# Nanobody mutations against a LexA family protein from Bacillales

Target, a LexA family protein (possibly one domain of it): MTMYYNFRRPSRAERVMAQEEEILLIIKDYYSKKGYSPTVREIAKKSQVSSTSTVLRYLNRLQDKGKISWETKMPRTIKVNTNII
Starting nanobody, numbered straight along the chain: QVQLVESGGGSVQAGGSLRLSCAASGSTSSVYAVGWFRQAPGKEREGVAALYTLSESTYYANSVKGRFTVSLDNAKNTVYLQMNSLKPEDTALYYCAASDSVTGRLLDPRKYNYWGQGTQVTVSA

Structure prediction before any mutation:
């Protein structure tokens, strides 16, 4: 029997989850390559969201969840709070 | 290359619990999502529960919400599926899968490029 694959667009929650993970990955990879944290502008340039205001909203969400530590008015202070093996 | 090994499957009466483990080895720093999938005889493989590895955000199929919990132990490179209040309908071969890309569709098996061999879960009425 052929089953219809349930085609649906990702929900808003699913898109937010994916975007948060992408931003964390950008920050982690930047640290790995440069030895210091990216600026918000540098994150925006590397992400699918090109607006710094959008990136700021995601960074605030991630900080509220304890996934980053950040001094919002000081450049290059974003730190990811996960253990990477 | 990422190798995934599932364990913890078995037989249990309805209402019981099992905990599945998925141990990852190899290039695990490139793994951004881990998901549990299942396939019963004569049915398509379906997504059960998944998480992103950096944020640890989780996502569940409607059929298992409130009964199953997926979690990550980064120190052990191991993902768990805690299965409570098991039903005969949960009987299936359960697979662990990993993705090296970020996707908005965590329960889509086509988005995963590394797969374990599976562990059998059998739930008797």

Every structure and outcome below is computed by a model, not measured in a lab.

1. The starting design is the first reference. In its CDR2, Y52 lies against the target's M17, A18 and E21, while Y59 hydrogen-bonds to R8 and covers E14 and M17. In CDR3, L106 grazes M17 and R110 has no lasting contact. Hypothetically, would Y52K/Y59H/L106I/R110G make this binder worse at binding the target or better? Worse, by a large margin, in the prediction. The model can't place this mutant reliably, so there are no new contacts to read. Lysine has no aromatic ring to cover M17 and A18, which may be part of the problem, but four mutations share the blame. The reference stays.

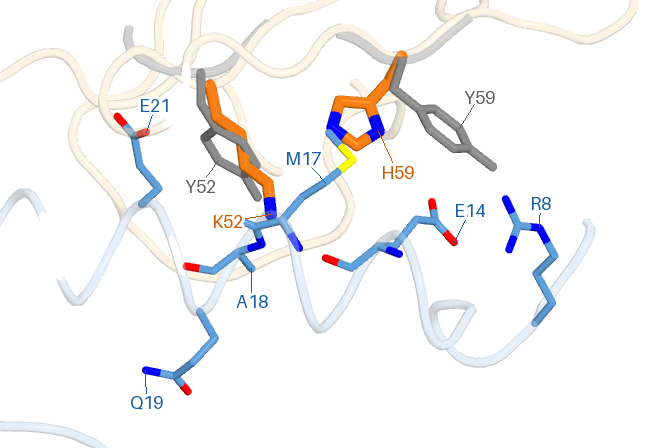
Y52K and Y59H laid onto the earlier design's pose, with the old side chains in gray, the new ones in orange and target residues including R8, E14, M17 and E21 in blue. Dashes in these pictures mark polar contacts in a single prediction; the text follows the consensus of the predictions, so the two can differ.

2. S57, also in CDR2, rests on the target's M17. Can I order S57D without worrying about losing binding? No, binding likely drops. D57 still touches M17, but it brings a negative charge close to the target's E20, and those like charges probably repel. Elsewhere, T53 loses its backbone hydrogen bond to E21, and V102 comes away from A18 and E21. This mutation is alone, so the predicted loss belongs to it. The reference stays.

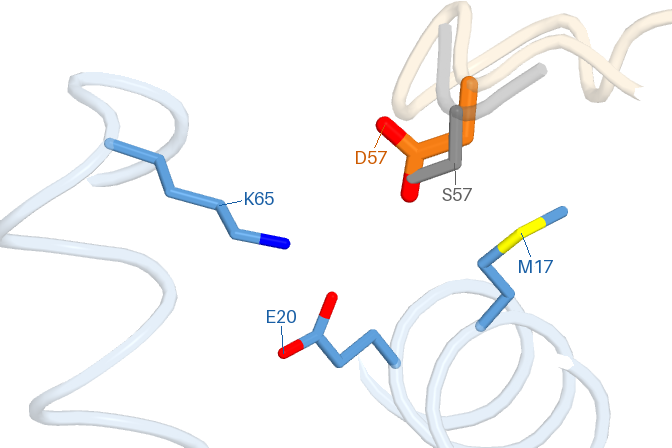
S57D beside the target's M17, E20 and K65.

3. Back to Y52 and its contacts with the target's M17, A18 and E21. State how the Y52R substitution, made alone, alters the interaction between the binder and the target. The interaction is greatly diminished, the model predicts. It gives no trustworthy pose, so the new contacts are unknown. Arginine could in principle attract E21, so charge is a poor explanation. Loss of the aromatic ring is a likelier one, and it would fit Y52K too. The reference stays.

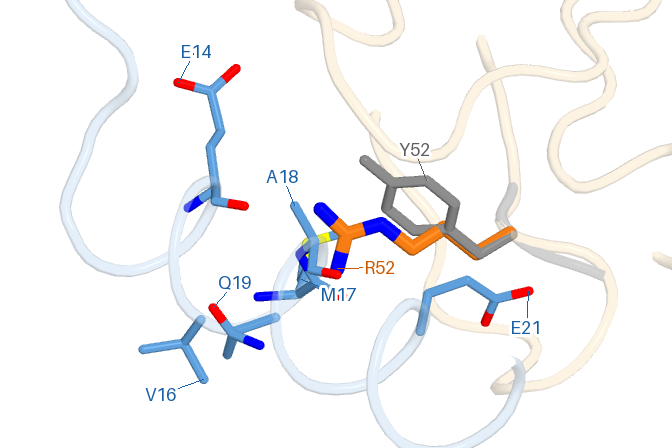
Y52R laid onto the earlier design's pose, near the target's M17, A18 and E21.

4. In CDR2, E56 only brushes the target's K67, S57 sits on M17, and Y59 bonds to R8 and covers E14 and M17. L106 in CDR3 grazes M17. Rate E56R/S57A/Y59D/L106F as positive, negative, or null for affinity. Negative, most likely. A57 and F106 both rest on M17, and R56 still just brushes K67. D59 keeps M17 but loses the bond to R8 and puts its negative charge near E14, a plausible source of repulsion. T53's backbone bond to E21 and V102's contact with A18 also go. The four mutations can't be separated, and the reference stays.

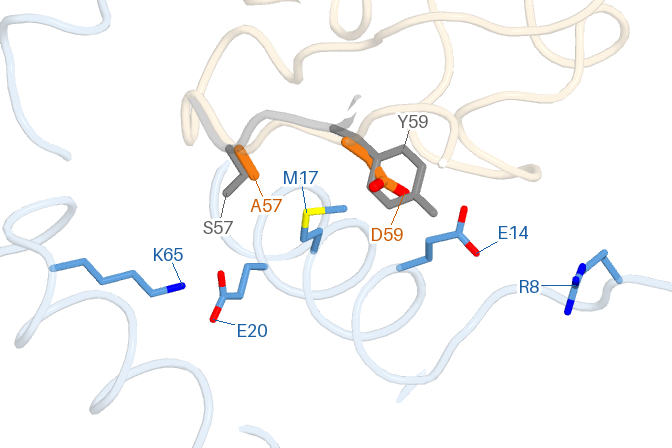
Y59D and S57A near the target's R8, E14, M17, E20 and K65.

5. G104 in CDR3 makes only marginal contact with the target's P10, E14 and A18. Tell me whether G104S affects how the binder binds the target. It seems to: binding improves, by prediction. S104 now rests firmly on P10, and D108 gains a contact with F7. Glycine has no side chain, so even serine's small one probably helps fill the space beside P10. This mutant becomes the new reference.

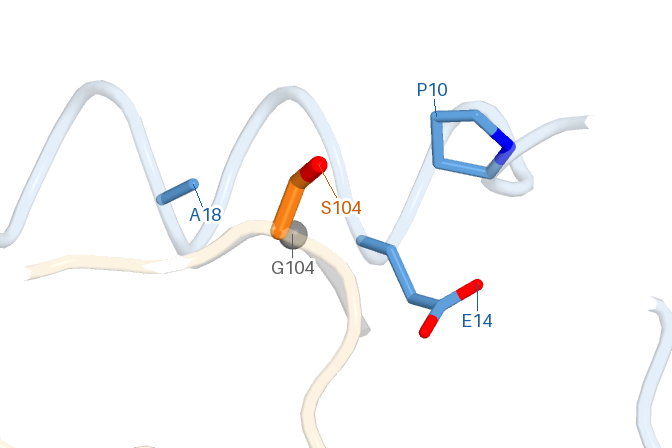
G104S beside the target's P10, E14 and A18.

6. In the new reference, Y32 (CDR1) covers the target's L25. L54 (CDR2) sits among E21, L24, L25 and K28, with a backbone hydrogen bond to E21. In CDR3, L107 touches Y5 and bonds to it through its backbone, while R110 grazes F7. Hypothetically, would Y32F/L54M/L107P/R110K make this binder worse or better? Much worse, the model expects. F32 and M54 keep their predecessors' contacts, but P107 and K110 hold nothing steadily. Y59 also leaves E14 and M17, and R105 leaves Y5. Proline is rigid and may disturb the loop, though no mutation is isolated. The reference stays.

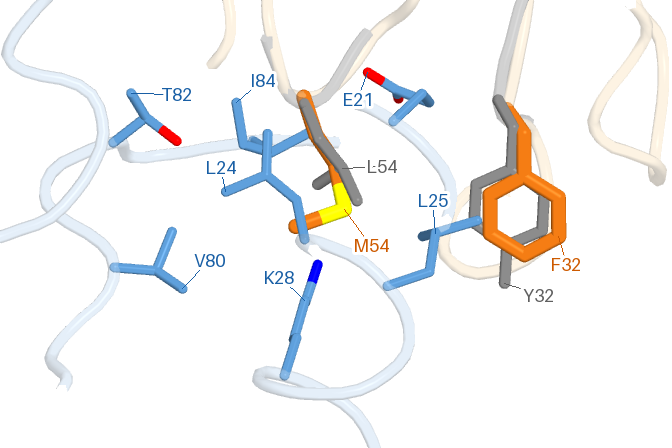
L54M and Y32F near the target's E21, L24, L25 and K28.

7. S57 touches the target's M17, T58 just grazes it, and Y59 covers Y5, E14 and M17. L106 makes a backbone hydrogen bond to Y5. Can I order S57Q/T58M/Y59R/L106F without worrying about losing binding? No, binding likely drops, and steeply. The contacts aren't all bad: Q57 keeps M17 and bonds to E20 and K65, R59 forms a salt bridge with E14, and T53 reaches I85. M58 and F106 only graze M17, however, and R105 loses both Y5 and its own salt bridge with E14. That charge pairing looks traded rather than gained. The reference stays.

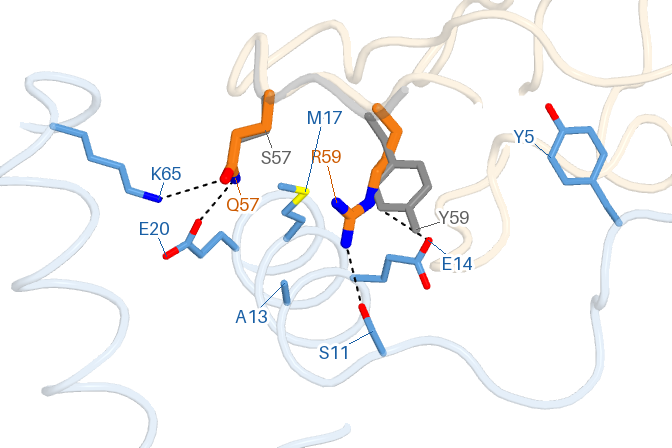
Y59R and S57Q near the target's Y5, E14, M17, E20 and K65.

8. R105 in CDR3 is busy: it touches the target's Y5, F7 and P10, bonds to the backbone of N6 and pairs with E14. S57 still rests on M17. State how the S57K/R105H substitution alters the interaction between the binder and the target. The interaction is strongly diminished, according to the model. H105 merely skims N6, R8 and P10, and D108 lets go of F7. K57 touches M17 and K65, but two positive charges side by side probably repel. Which mutation costs more is unclear. The reference stays.

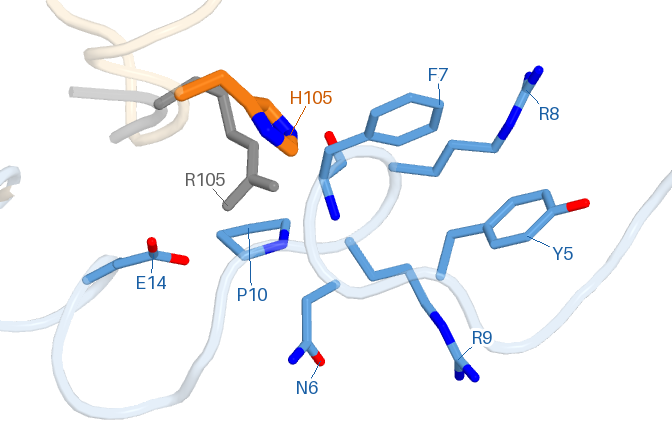
R105H near the target's Y5, N6, F7, P10 and E14.

9. The same R105, with all those contacts, changes again, along with Y32, which covers the target's L25. Rate Y32I/R105L as positive, negative, or null for affinity. Positive, most likely. L105 gives up the salt bridge with E14 and settles on R8 and P10. I32 touches E21 and L25, N74 gains N83, and D108 loses F7. A greasy leucine probably suits P10 well, but the two mutations came together, so neither earns the credit alone. This mutant becomes the new reference.

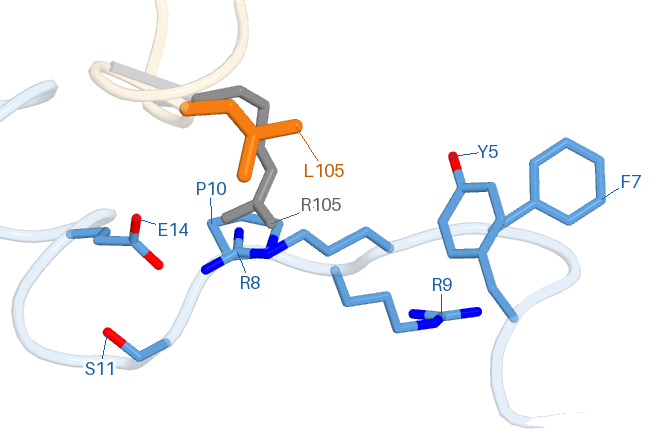
R105L near the target's Y5, F7, R8, P10 and E14.

10. S29 in CDR1 barely meets the target's K28, and Y52 still covers M17, A18 and E21. Tell me whether S29E/Y52Q affects how the binder binds the target. It seems to: binding weakens greatly in the prediction. With no dependable pose, the new contacts can't be read. E29 would bring a charge opposite to K28's, so the likelier culprit is Q52, which again lacks an aromatic ring. The pair isn't separated, though, and the reference stays.

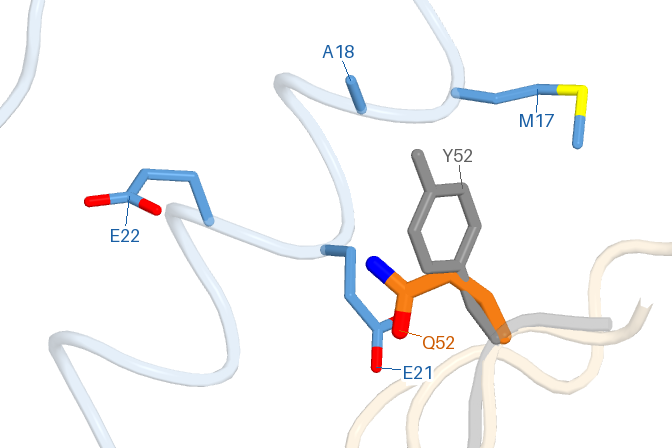
Y52Q laid onto the earlier design's pose, near the target's M17, A18, E21 and E22.

11. V31 in CDR1 has no steady contact, while L54 nestles against the target's E21, L24, L25 and K28 and holds E21 through its backbone. Hypothetically, would V31W/L54N make this binder worse or better? Worse, and by a lot, the model predicts. Its pose is too uncertain to show contacts. Asparagine is polar where L24 and L25 offer greasy surface, a probable mismatch, but the bulky W31 could also contribute. The reference stays.

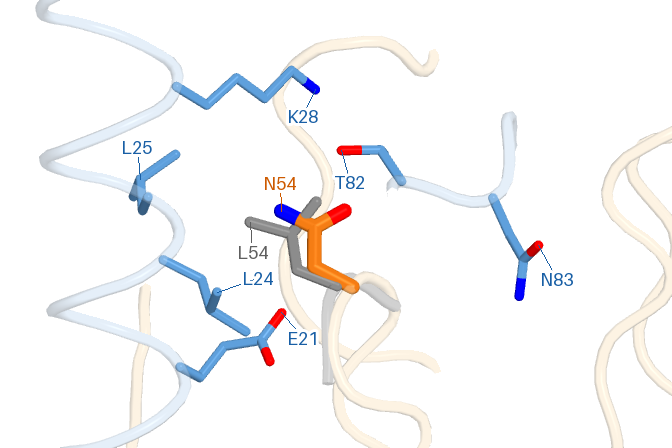
L54N laid onto the earlier design's pose, near the target's E21, L24, L25 and K28.

12. I32 touches the target's E21 and L25, L54 keeps the contacts just described, E56 skims K67 and N83, and S104 rests on P10. Can I order I32Y/L54F/E56G/S104L without worrying about losing binding? No, a large drop is predicted. The model again settles on no reliable pose, so contacts can't explain the result. Phenylalanine is bulkier than leucine and may fit poorly at 54, but that is only one possibility among four mutations. The reference stays.

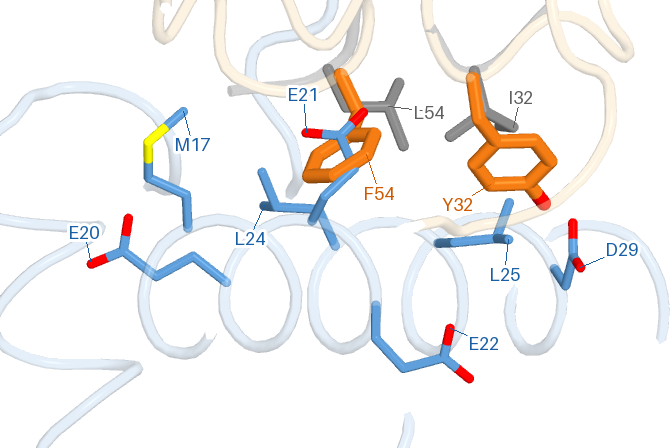
L54F and I32Y laid onto the earlier design's pose, near the target's E21, L24 and L25.

13. S29 skims the target's K28, S57 sits on M17, Y59 covers E14 and M17, and L105 rests on R8 and P10. State how the S29M/S57P/Y59H/L105V substitution alters the interaction between the binder and the target. The interaction is sharply diminished, by the model's estimate. No believable pose emerges. Valine is shorter than leucine and may cover P10 less well, but nothing here isolates it from the other three. The reference stays.

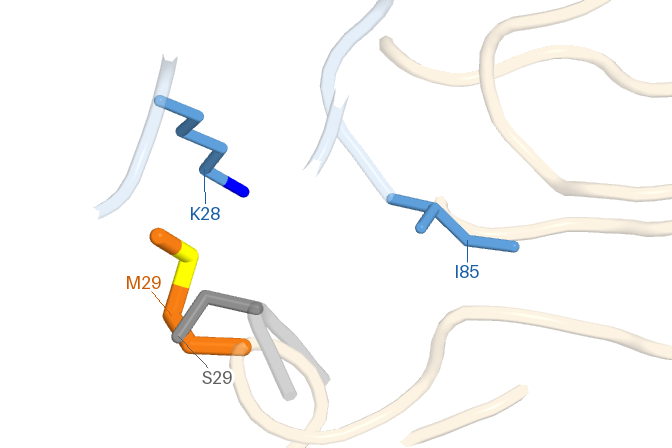
S29M laid onto the earlier design's pose, near the target's K28 and I85.

14. Y52 covers the target's M17, A18 and E21, T53 and L54 both hold E21 through their backbones, L54 also touches L24, L25 and K28, and L105 rests on R8 and P10. Rate Y52G/T53I/L54F/L105Q as positive, negative, or null for affinity. Strongly negative, most likely. F54 keeps every contact and adds I84, Q105 bonds to R8's backbone, S57 bonds to E20 and K65, and Y59 gains A13. Yet G52 and I53 make only faint contact, S55 loses its backbone bond to K67, Y59 leaves M17, and V102 leaves E21. Glycine's missing side chain probably leaves a gap at 52. The reference stays.

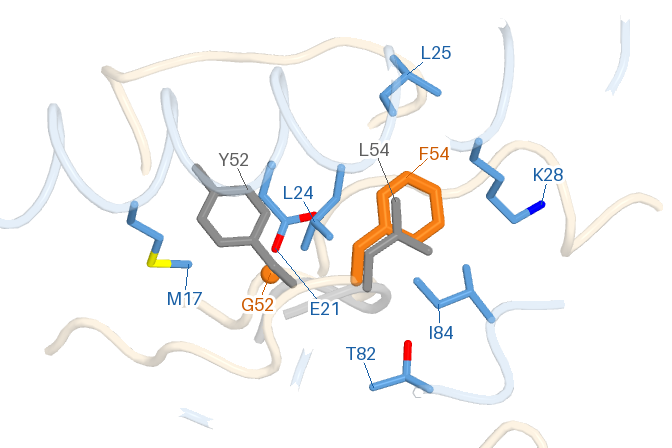
L54F and Y52G near the target's M17, E21, L24, L25, K28 and I84.

15. I32 touches the target's E21 and L25, E56 skims K67 and N83, S101 touches nothing steadily, and S104 rests on P10. Tell me whether I32Y/E56G/S101K/S104L affects how the binder binds the target. It doesn't appear to, in the prediction. Y32 keeps L25, L104 keeps P10 and adds R15, G56 and K101 touch nothing firmly, and N74 loses N83. Three of these mutations also appeared in mutant 12 beside L54F, which casts suspicion on F54 there. The reference stays.

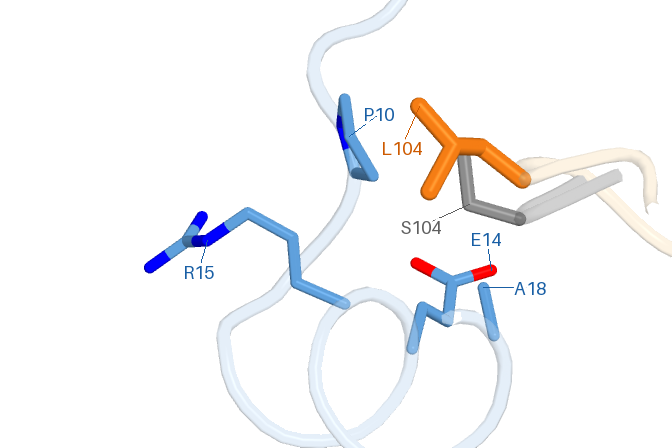
S104L near the target's P10, E14, R15 and A18.

16. L54 still sits among the target's E21, L24, L25 and K28. Hypothetically, would L54I, on its own, make this binder worse or better? Neither, the model predicts. I54 keeps every contact, including the backbone bond to E21, as might be expected from a greasy side chain of the same size. Small losses appear elsewhere: I32 leaves E21, and S57 and Y59 leave M17. The reference stays.

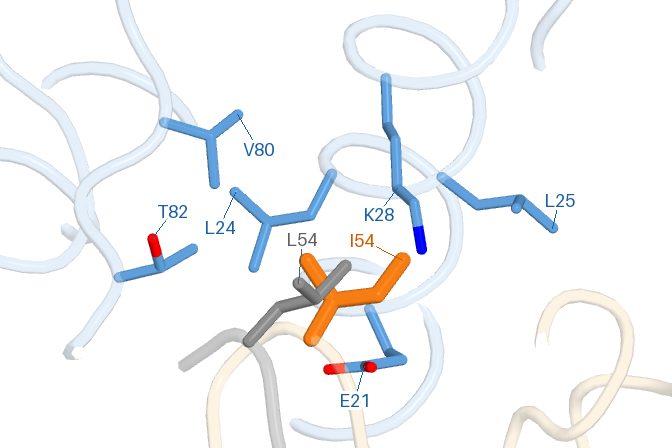
L54I near the target's E21, L24, L25 and K28.

17. I32 touches the target's E21 and L25, L54 has the contacts above, and S101 and D108 have none that last. Can I order I32H/L54I/S101T/D108E without worrying about losing binding? Yes, binding should improve. H32 keeps L25, I54 keeps all its contacts, and T101 touches nothing steadily. E108 now reaches F7, as does R110, while S57 leaves M17 and N74 leaves N83. Glutamate's extra length may help it reach F7. L54I alone changed nothing, so the gain probably needs the other mutations, but which ones is unknown. This mutant becomes the reference.

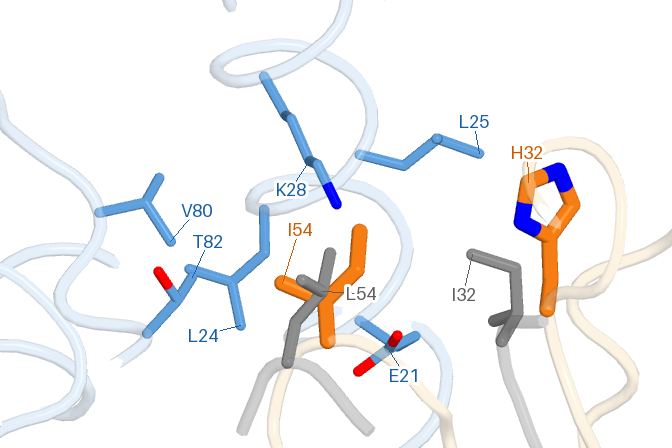
L54I and I32H near the target's E21, L24, L25 and K28.

That last mutant is the best overall, predicted to bind far better than the starting design: QVQLVESGGGSVQAGGSLRLSCAASGSTSSVHAVGWFRQAPGKEREGVAALYTISESTYYANSVKGRFTVSLDNAKNTVYLQMNSLKPEDTALYYCAASDTVTSLLLEPRKYNYWGQGTQVTVSA

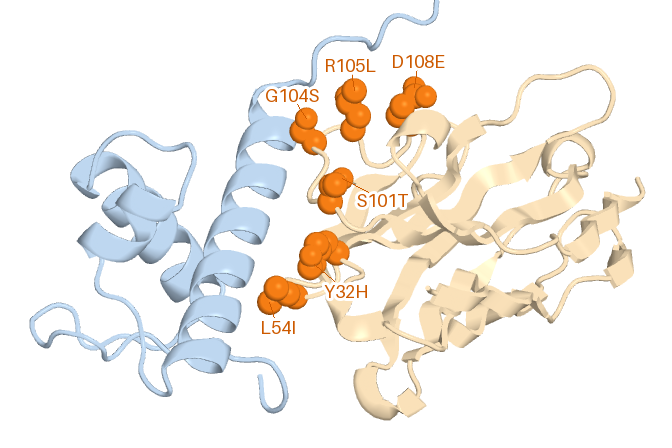
The whole final complex, with the target in pale blue, the binder in pale orange and the side chains that differ from the start as orange spheres.

What does this target want from a binder? The predictions favor an aromatic residue at 52, against M17, A18 and E21. Arginine alone was costly there, and lysine, glutamine and glycine all appeared in much weaker mutants. At 54, they favor a compact greasy side chain: leucine and isoleucine look interchangeable, while asparagine, phenylalanine and methionine appeared only in failing combinations. Tyrosine at 59 is worth keeping, since histidine, aspartate and arginine never appeared in a mutant that held up, though none was tried alone. At 57, avoid aspartate near E20; serine remains the safest choice.

In CDR3, serine at 104 beats glycine beside P10, and leucine seems tolerated. Leucine at 105 came with a gain, whereas histidine, valine and glutamine came with losses, always in company. Glutamate at 108 may help by reaching F7, and proline at 107 is a risk. Position 32 is more forgiving: tyrosine, isoleucine and histidine all appear workable against L25. S55 and V102 were never mutated, but their contacts with E21 are a reason to leave them alone.